Designing a Small Helical Binder for a Deazaflavin-Dependent Nitroreductase

The site on this deazaflavin-dependent nitroreductase from Mycobacteriales posed a problem of mixed chemistry. Aromatic and aliphatic side chains lay among acids, lysines and long loops, so a binder had to cover greasy surface without stranding the polar groups beside it.

Target sequence: MSEFEATTGQHDITDYDDPDAPWNQAWDEDAGIAGWNDDVIKEFRENSGKVGGAYAGGDLILLTTTGAKSGKRHTTPLGPLYRGETMYVSSFVEDKYPDWWHNIKANPQVTVELRDKTYRATGRVLEGAEYDEFAAWVLAENPLLADFQSKIDRPMPLVVLTLDGEVGAAPAE

Starting binder, 79 residues: SKSVADIIREKMEKGELSEADLIMMMQKLAEAIAEGGDLNAVLKKYGFPPLSPEDLKELKKVVKEFFKKYGPKLNLFDR

A model of the two together, with the target as the first chain:
Amino acid sequence: MSEFEATTGQHDITDYDDPDAPWNQAWDEDAGIAGWNDDVIKEFRENSGKVGGAYAGGDLILLTTTGAKSGKRHTTPLGPLYRGETMYVSSFVEDKYPDWWHNIKANPQVTVELRDKTYRATGRVLEGAEYDEFAAWVLAENPLLADFQSKIDRPMPLVVLTLDGEVGAAPAE
Amino acid sequence: SKSVADIIREKMEKGELSEADLIMMMQKLAEAIAEGGDLNAVLKKYGFPPLSPEDLKELKKVVKEFFKKYGPKLNLFDR
């Protein structure tokens, strides 16, 4: 049973007059969803990377990138995936590559927060033969991403994240 | 009576809506909600009959709860 099937069957809708409830808030692409990201980021940072509620059994990371056009730093929570010890990220966004994909392409130096630690990291947007090899593995091993890829014309994004070292750690000396 | 979430679950159990279909439908619904668009038009593309205004209100809640719960895990926030 997928986790999101369990979620979609849980709610009683009869008492939803609260003006602060999510369904009563104005929706736009930047304001509504970004506000929920901010709540996730806050909970992540306050709880050593643990985000409660329906998030069970898996890690999140906070990925901070430099905006390709703005030069500003942008932080977004992501669910990391693994091929052996290799951490990678993809996206189920149908219509475009995500902003962090573009930002990493322009500036591979990123920050990854994982659990209670912050790391300097290098993002590598996979392309060409390296993409083809990695994607073949992903399609064989991840049925959800395989299903998603079968329904879009664009190659799904694949970005490998290499953790280069903990930020702010004192030298061992 | 049968909730919107139950209707969605039943379509998935029958194989009429895959997990990828659900994710893609939720994204289109969120876009329509944000733009004031026609939710029943989106639903029709995924094989749903038109929902009543009361059920559409419930659907908006289901969409928001889906994104709150699964958005980060499935990397749906592309900002």
């Amino acid at each position: 049973m997928s986790e999101f099937e369990a979620t979609t069957g849980q709610h009683d809708i009869t008492d939803y007059d609260d003006p602060d409830a999510p369904w009563n808030q104005a929706w736009d692409e930047d304001a509504g969803i970004a506000g929920w990201n901010d709540d996730v980021i806050k909970e992540f940072r306050e709880n050593s990377g643990k985000v409660g509620g329906a998030y069970a059994g898996g890690d999140l990371i906070l990925l901070t990138t430099t905006g390709a056009k703005s030069g500003k730093r942008h932080t977004t929570p992501l669910g990391p995936l693994y091929r052996g010890e290799t951490m990678y990220v993809s996206s189920f966004v149908e219509d475009k590559y995500p902003d962090w994909w573009h930002n990493i392409k322009a500036n591979p130096q990123v920050t990854v927060e994982l659990r209670d630690k912050t790391y300097r990291a290098t993002g590598r947007v996979l392309e060409g033969a390296e993409y083809d090899e990695f994607a073949a593995w992903v399609l064989a091993e991840n049925p959800l991403l395989a299903d998603f890829q079968s329904k879009i014309d664009r190659p799904m994004p694949l970005v490998v994240l290499t953790l280069d070292g903990e930020v702010g750690a004192a030298p061992a000396e | 009576s049968k909730s919107v979430a139950d209707i969605i679950r039943e379509k998935m159990e029958k194989g009429e809506l895959s997990e990828a279909d659900l994710i893609m439908m939720m994204q289109k619904l969120a876009e329509a909600i944000a733009e004031g668009g026609d939710l029943n038009a989106v639903l029709k593309k995924y094989g749903f009959p038109p929902l009543s205004p009361e059920d559409l209100k419930e659907l908006k809640k289901v969409v928001k709860e889906f994104f709150k719960k699964y958005g980060p895990k499935l990397n749906l926030f592309d900002r």

All structures and outcomes here were computed, and none was verified by measurement. Every change was made in the binder, and each trial started from the best design so far and was compared with it.

Trial 1 put leucine in place of Ala20, which lay in helix 2 against target Asp147 and Phe148, and isoleucine in place of Phe77, a loop residue touching target Ile33 and Asn37. Should these changes be adopted, the model predicted, the target would be held more weakly. Ile77 kept only Asn37. Leu20 touched more of the target, but binder Ser18 and Asp21 lost their polar links to target Asp147 and Lys151, perhaps displaced by its bulk.

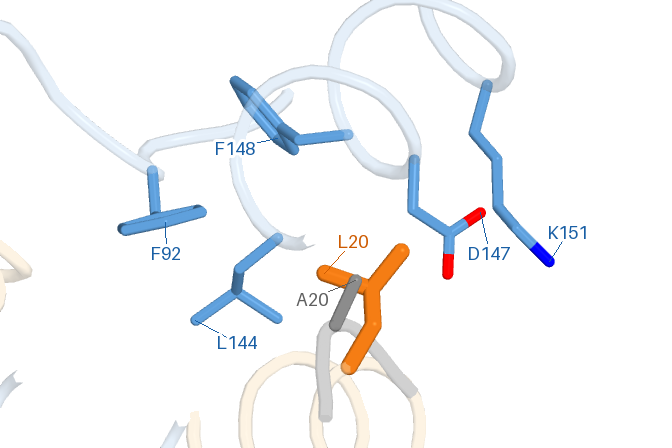
Leucine in place of Ala20 near target Leu144, Asp147, Phe148 and Lys151, with the old side chain gray, the new one orange and the target's residues blue. Only one of the repeated predictions is pictured each time, with dashes for its possible hydrogen bonds; the text follows the consensus of the predictions, so the two can differ.

Trial 2 placed phenylalanine at both Arg9, which grazed target Glu5 from helix 1, and Met24, which met target Glu94, Phe148 and Lys151 from helix 2. Arginine replaced Lys73, a helix 4 residue against target Tyr55. In our computational screen, the set was predicted to leave binding about unchanged, and it was dropped. The binder shifted and Arg73 moved to target Leu60. Phe9 found no partner and Phe24 kept the same neighbors, so the rings apparently added little.

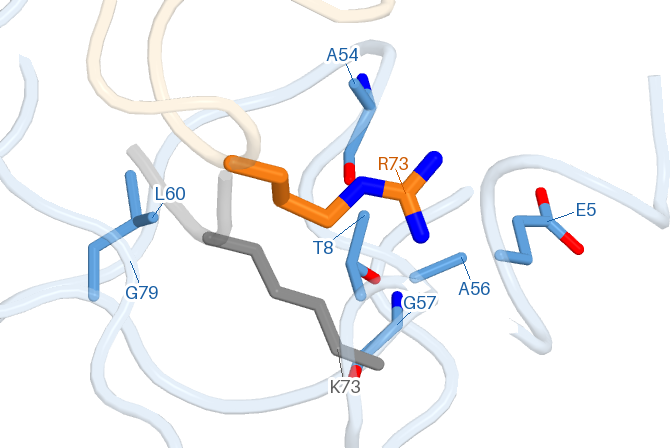
Arginine in place of Lys73, with target Ala54, Gly57, Leu60 and Gly79.

Trial 3 put arginine in place of Glu31, which sat in helix 2 near the like charge of target Asp95, and of Lys69, which touched target Thr7 and Ala54 from helix 4. Owing to this pair, the complex was predicted to strengthen, and it became the best design so far. Arg31 formed a salt bridge with Asp95, and Arg69 hydrogen-bonded to target Gln10. Turning repulsion into attraction was a plausible cause, although the two changes were not tested apart.

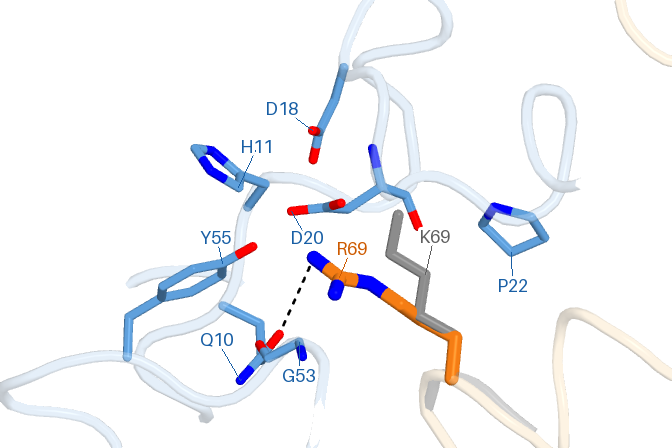
Arginine in place of Lys69 near target Gln10, His11 and Tyr55, with the old binder laid onto the new pose.

Trial 4 put glutamine in place of Arg31, the partner of target Asp95, proline in place of Lys68, which lay against target Trp36 in helix 4, and phenylalanine in place of Asp78, a loop residue paired with target Lys96. Put simply, the changes were predicted to make this binder stick far less tightly. Both salt bridges vanished and the binder moved. Proline, which cannot donate a backbone hydrogen bond, may also have strained the helix.

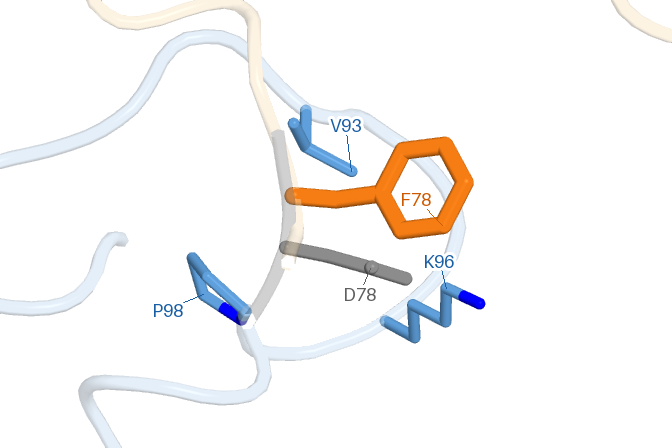
Phenylalanine in place of Asp78, with target Val93, Lys96 and Pro98.

Trial 5 changed two rings in helix 4, with tyrosine in place of Phe66, which grazed target Ile13, and tryptophan in place of Tyr70, which rested on target Phe4 and Ile13. Bearing these substitutions, the binder was predicted to bind less strongly. It shifted, leaving Tyr66 without a steady contact and Trp70 only brushing target Tyr55. The larger rings possibly fitted poorly together.

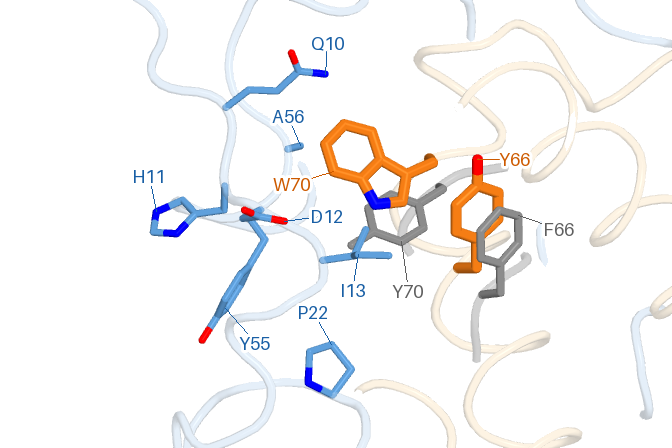
Tryptophan in place of Tyr70 and tyrosine in place of Phe66, with target Gln10, Ile13 and Tyr55.

Trial 6 put glutamate in place of Lys61, which had no steady partner, serine in place of Lys73, which bonded to the backbone of target Gly58 and Asp59, and glutamine in place of Asp78, the partner of target Lys96. The set could be thought of as roughly neutral for predicted binding, and it was not kept. In a shifted pose, Ser73 lost those bonds, while Gln78 hydrogen-bonded to Lys96. A neutral polar group seemed an adequate substitute for that charge.

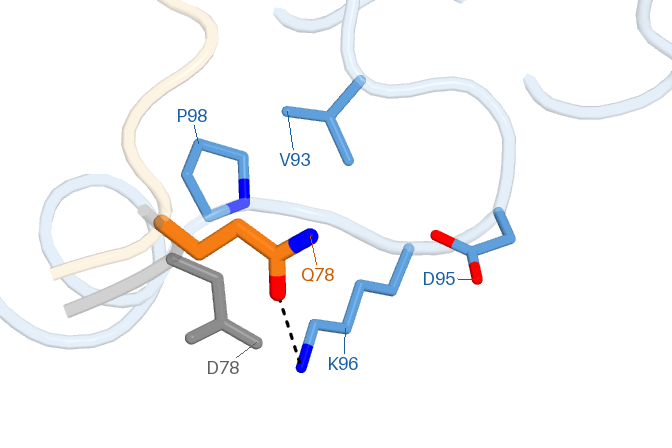
Glutamine in place of Asp78, with target Val93, Asp95, Lys96 and Pro98.

Trial 7 put tyrosine in place of Val62, then without a steady contact in helix 4, and glutamate in place of Tyr70, which lay on target Phe4 and Ile13. Should the pair be adopted, the target was expected to be held about equally tightly, so the best design so far stood. Glu70 gave up the ring's packing, but the binder shifted and its Arg69 and Pro72 reached target Tyr55, perhaps compensating. Losing Tyr70 was therefore an incomplete explanation for trial 5.

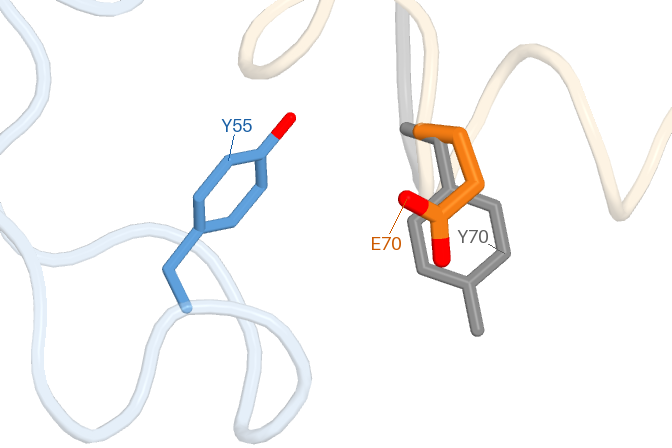
Glutamate in place of Tyr70 beside target Tyr55, with the old binder laid onto the new pose.

Trial 8 put isoleucine in place of Met24, which lay on target Glu94, Phe148 and Lys151, phenylalanine in place of Ala30, which grazed target Ile33 from helix 2, and serine in place of Glu65, an unpartnered residue in helix 4. Our computational screen predicted stronger binding, and this became the best design so far. Ile24 kept the same neighbors, Phe30 covered target Ile33 and Trp36, and Ser65 touched target Tyr16 and hydrogen-bonded to Asn24. Binder Arg31 also gained target Glu94. Added hydrophobic contact and one less acid near an acidic surface may both have helped.

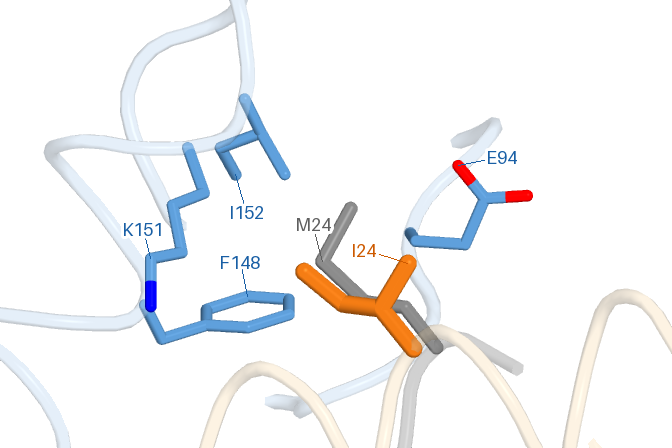
Isoleucine in place of Met24, with target Glu94, Phe148, Lys151 and Ile152.

Trial 9 put glutamine in place of Asp21, which formed a salt bridge from helix 2 to target Lys151, and leucine in place of Pro72, which nestled against target Val40, Leu60 and Pro77. Owing to these changes, the modelled complex weakened. Leu72 added target Tyr55, but the binder moved, the salt bridge disappeared and binder Ser18 also let go of Lys151. Either the lost charge or the bulkier side chain could have been responsible.

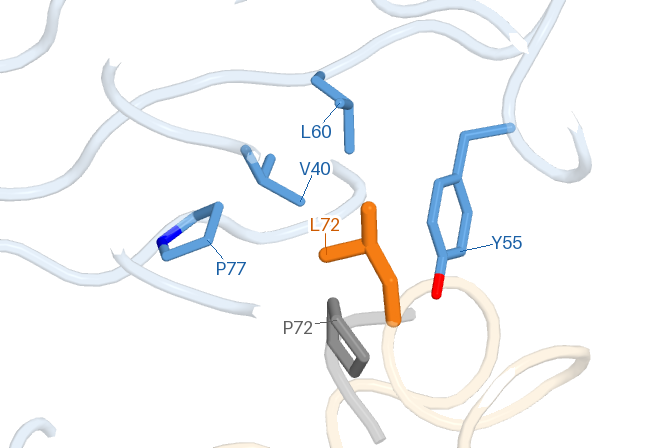
Leucine in place of Pro72, with target Val40, Tyr55, Leu60 and Pro77.

Trial 10 put lysine in place of Glu19, which hydrogen-bonded from helix 2 to target Ser2, Glu3 and Phe4, and leucine in place of Phe30, which covered target Ile33 and Trp36. Put simply, this binder was predicted to stick much as before, and it was set aside. Lys19 traded hydrogen bonds for salt bridges to target Glu3 and Asp12. Leu30 kept both neighbors, suggesting that a ring was unnecessary there.

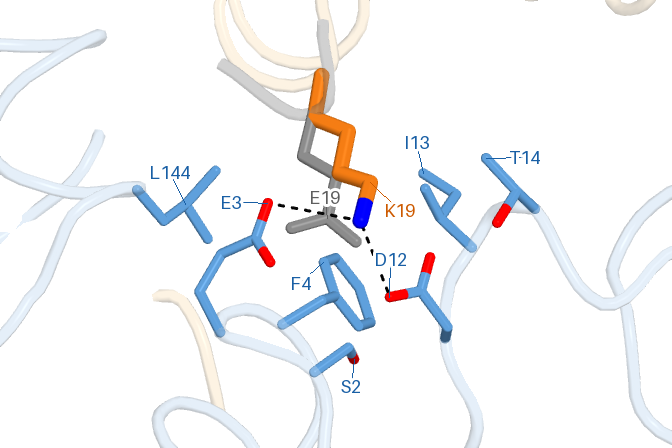
Lysine in place of Glu19, with target Ser2, Glu3, Phe4, Asp12 and Ile13.

Trial 11 altered helix 2, with leucine in place of Ile23, glycine in place of Gln27 and glutamate in place of Arg31. These had respectively touched target Ile13, Phe92 and Leu144, bonded to the backbone of target Phe92 and Glu94, and paired with target Glu94 and Asp95. Bearing the three substitutions, the binder was predicted to bind far less strongly. It shifted, Leu23 lost Ile13, and neither Gly27 nor Glu31 held a steady contact. Stripping two polar anchors from one acidic loop was the likely cause.

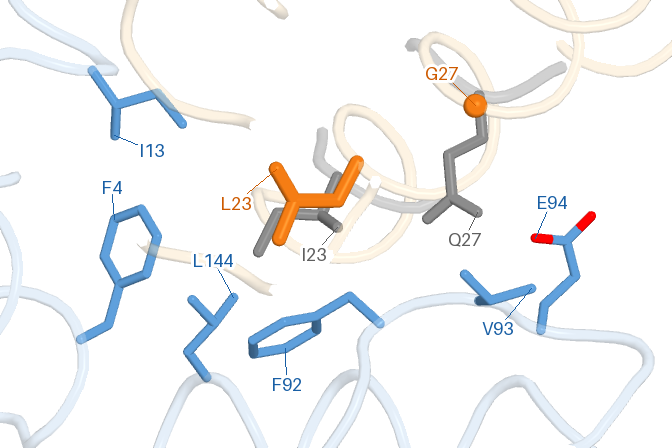
Leucine in place of Ile23 and glycine in place of Gln27, with target Ile13, Phe92, Glu94 and Leu144.

Trial 12 put leucine in place of Ile8, which grazed target Thr14 and Tyr16 from helix 1, methionine in place of the backbone-binding Gln27, and serine in place of Lys68, which lay along target Trp23, Trp27 and Trp36 and bonded to the backbone of the first two. The set amounted to a downgrade in predicted binding. Leu8 stayed peripheral, while Met27 and Ser68 made none of the old hydrogen bonds. Methionine lacked the amide, and serine probably lacked the reach.

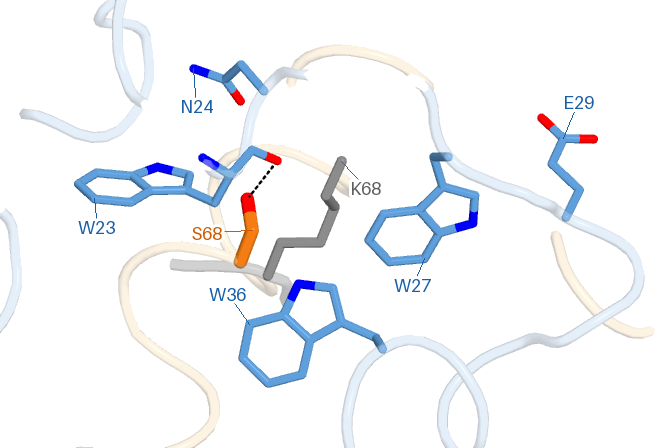
Serine in place of Lys68, with target Trp23, Trp27 and Trp36.

Trial 13 put lysine in place of Arg31, the partner of target Glu94 and Asp95, phenylalanine in place of Tyr70, which now bonded to the backbone of target Asp12 and Ile13, and aspartate in place of Asn75, a loop residue against target Leu78 and Ser91. Should these be adopted, the predicted hold would be about the same, and they were not carried forward. Lys31 lost the salt bridges and Phe70 the hydrogen bonds, though its ring stayed packed. New bonds from Asp75 to target Ser91 and Trp100 may have offset the losses.

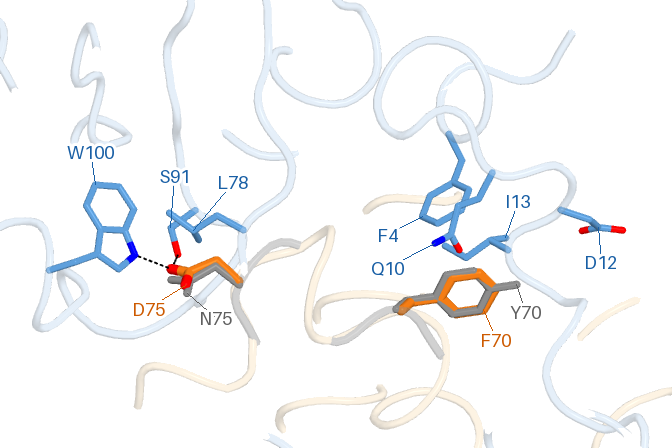
Aspartate in place of Asn75 and phenylalanine in place of Tyr70, with target Phe4, Ile13, Ser91 and Trp100.

Trial 14 put valine in place of Ile24, which met target Glu94, Phe148 and Lys151, lysine in place of the doubly paired Arg31, and glycine in place of Pro72, which sat against target Val40, Leu60 and Pro77. In our computational screen, binding was predicted to weaken greatly. Val24 lost Lys151, Lys31 paired only with target Asp95, and Gly72 made mere glancing contacts. Since Lys31 had been tolerated in trial 13, suspicion fell on the two shortened hydrophobic side chains.

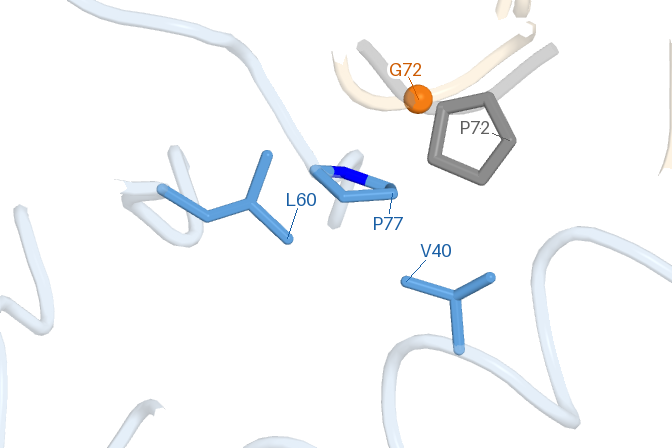
Glycine in place of Pro72, with target Val40, Leu60 and Pro77.

Trial 15 put glutamate in place of Ser65, which touched target Tyr16 and Asn24, and phenylalanine in place of Leu76, a loop residue on target Phe92. Owing to the pair, the complex was predicted to weaken. Phe76 kept Phe92, but the binder shifted and Glu65 found no steady partner, as before trial 8. A small neutral residue seemed better suited to position 65.

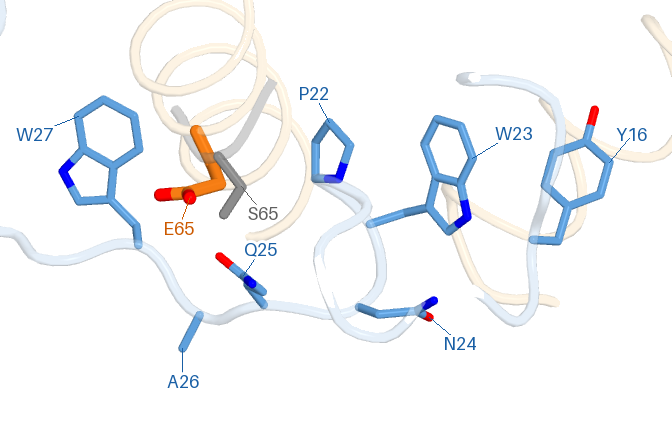
Glutamate in place of Ser65, with target Tyr16, Trp23 and Asn24.

The best design overall came from trial 8. It carried Ile24, Phe30, Arg31, Ser65 and Arg69, and was predicted to bind far better than the starting design, with a confidently modelled interface.

Final sequence: SKSVADIIREKMEKGELSEADLIIMMQKLFRAIAEGGDLNAVLKKYGFPPLSPEDLKELKKVVKSFFKRYGPKLNLFDR

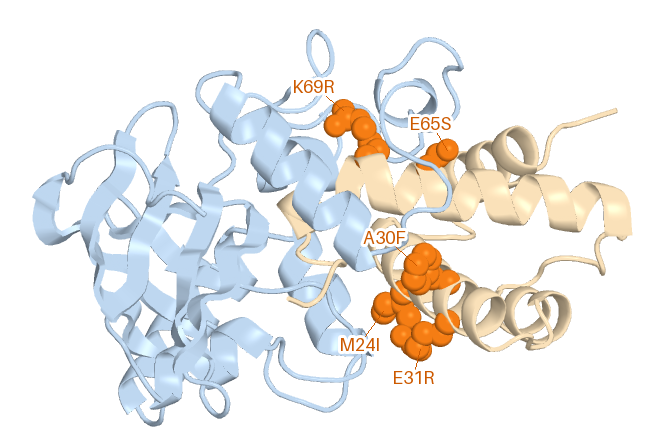
The whole final complex, with the target pale blue, the binder pale orange and the side chains that differ from the start as orange spheres.

Because the changes came in groups, the lessons for single positions remained inferences. In helix 2, the predictions favored Asp21 toward target Lys151, the amide of Gln27 on the backbone of target Phe92 and Glu94, and a positive side chain at 31 facing target Glu94 and Asp95. They also favored a small residue at 20, isoleucine or a larger hydrophobe at 24, and phenylalanine or leucine at 30 over target Ile33 and Trp36. In helix 4, they favored serine at 65, a long lysine at 68 among the target's tryptophans, arginine at 69, and proline at 72 against target Val40, Leu60 and Pro77. Binder positions 19, 73 and 78 accepted some other polar residues. The predictions argued against acids at 31 or 65, enlarging the rings at 66 and 70 together, and giving up the polar anchors at 21, 27 and 68.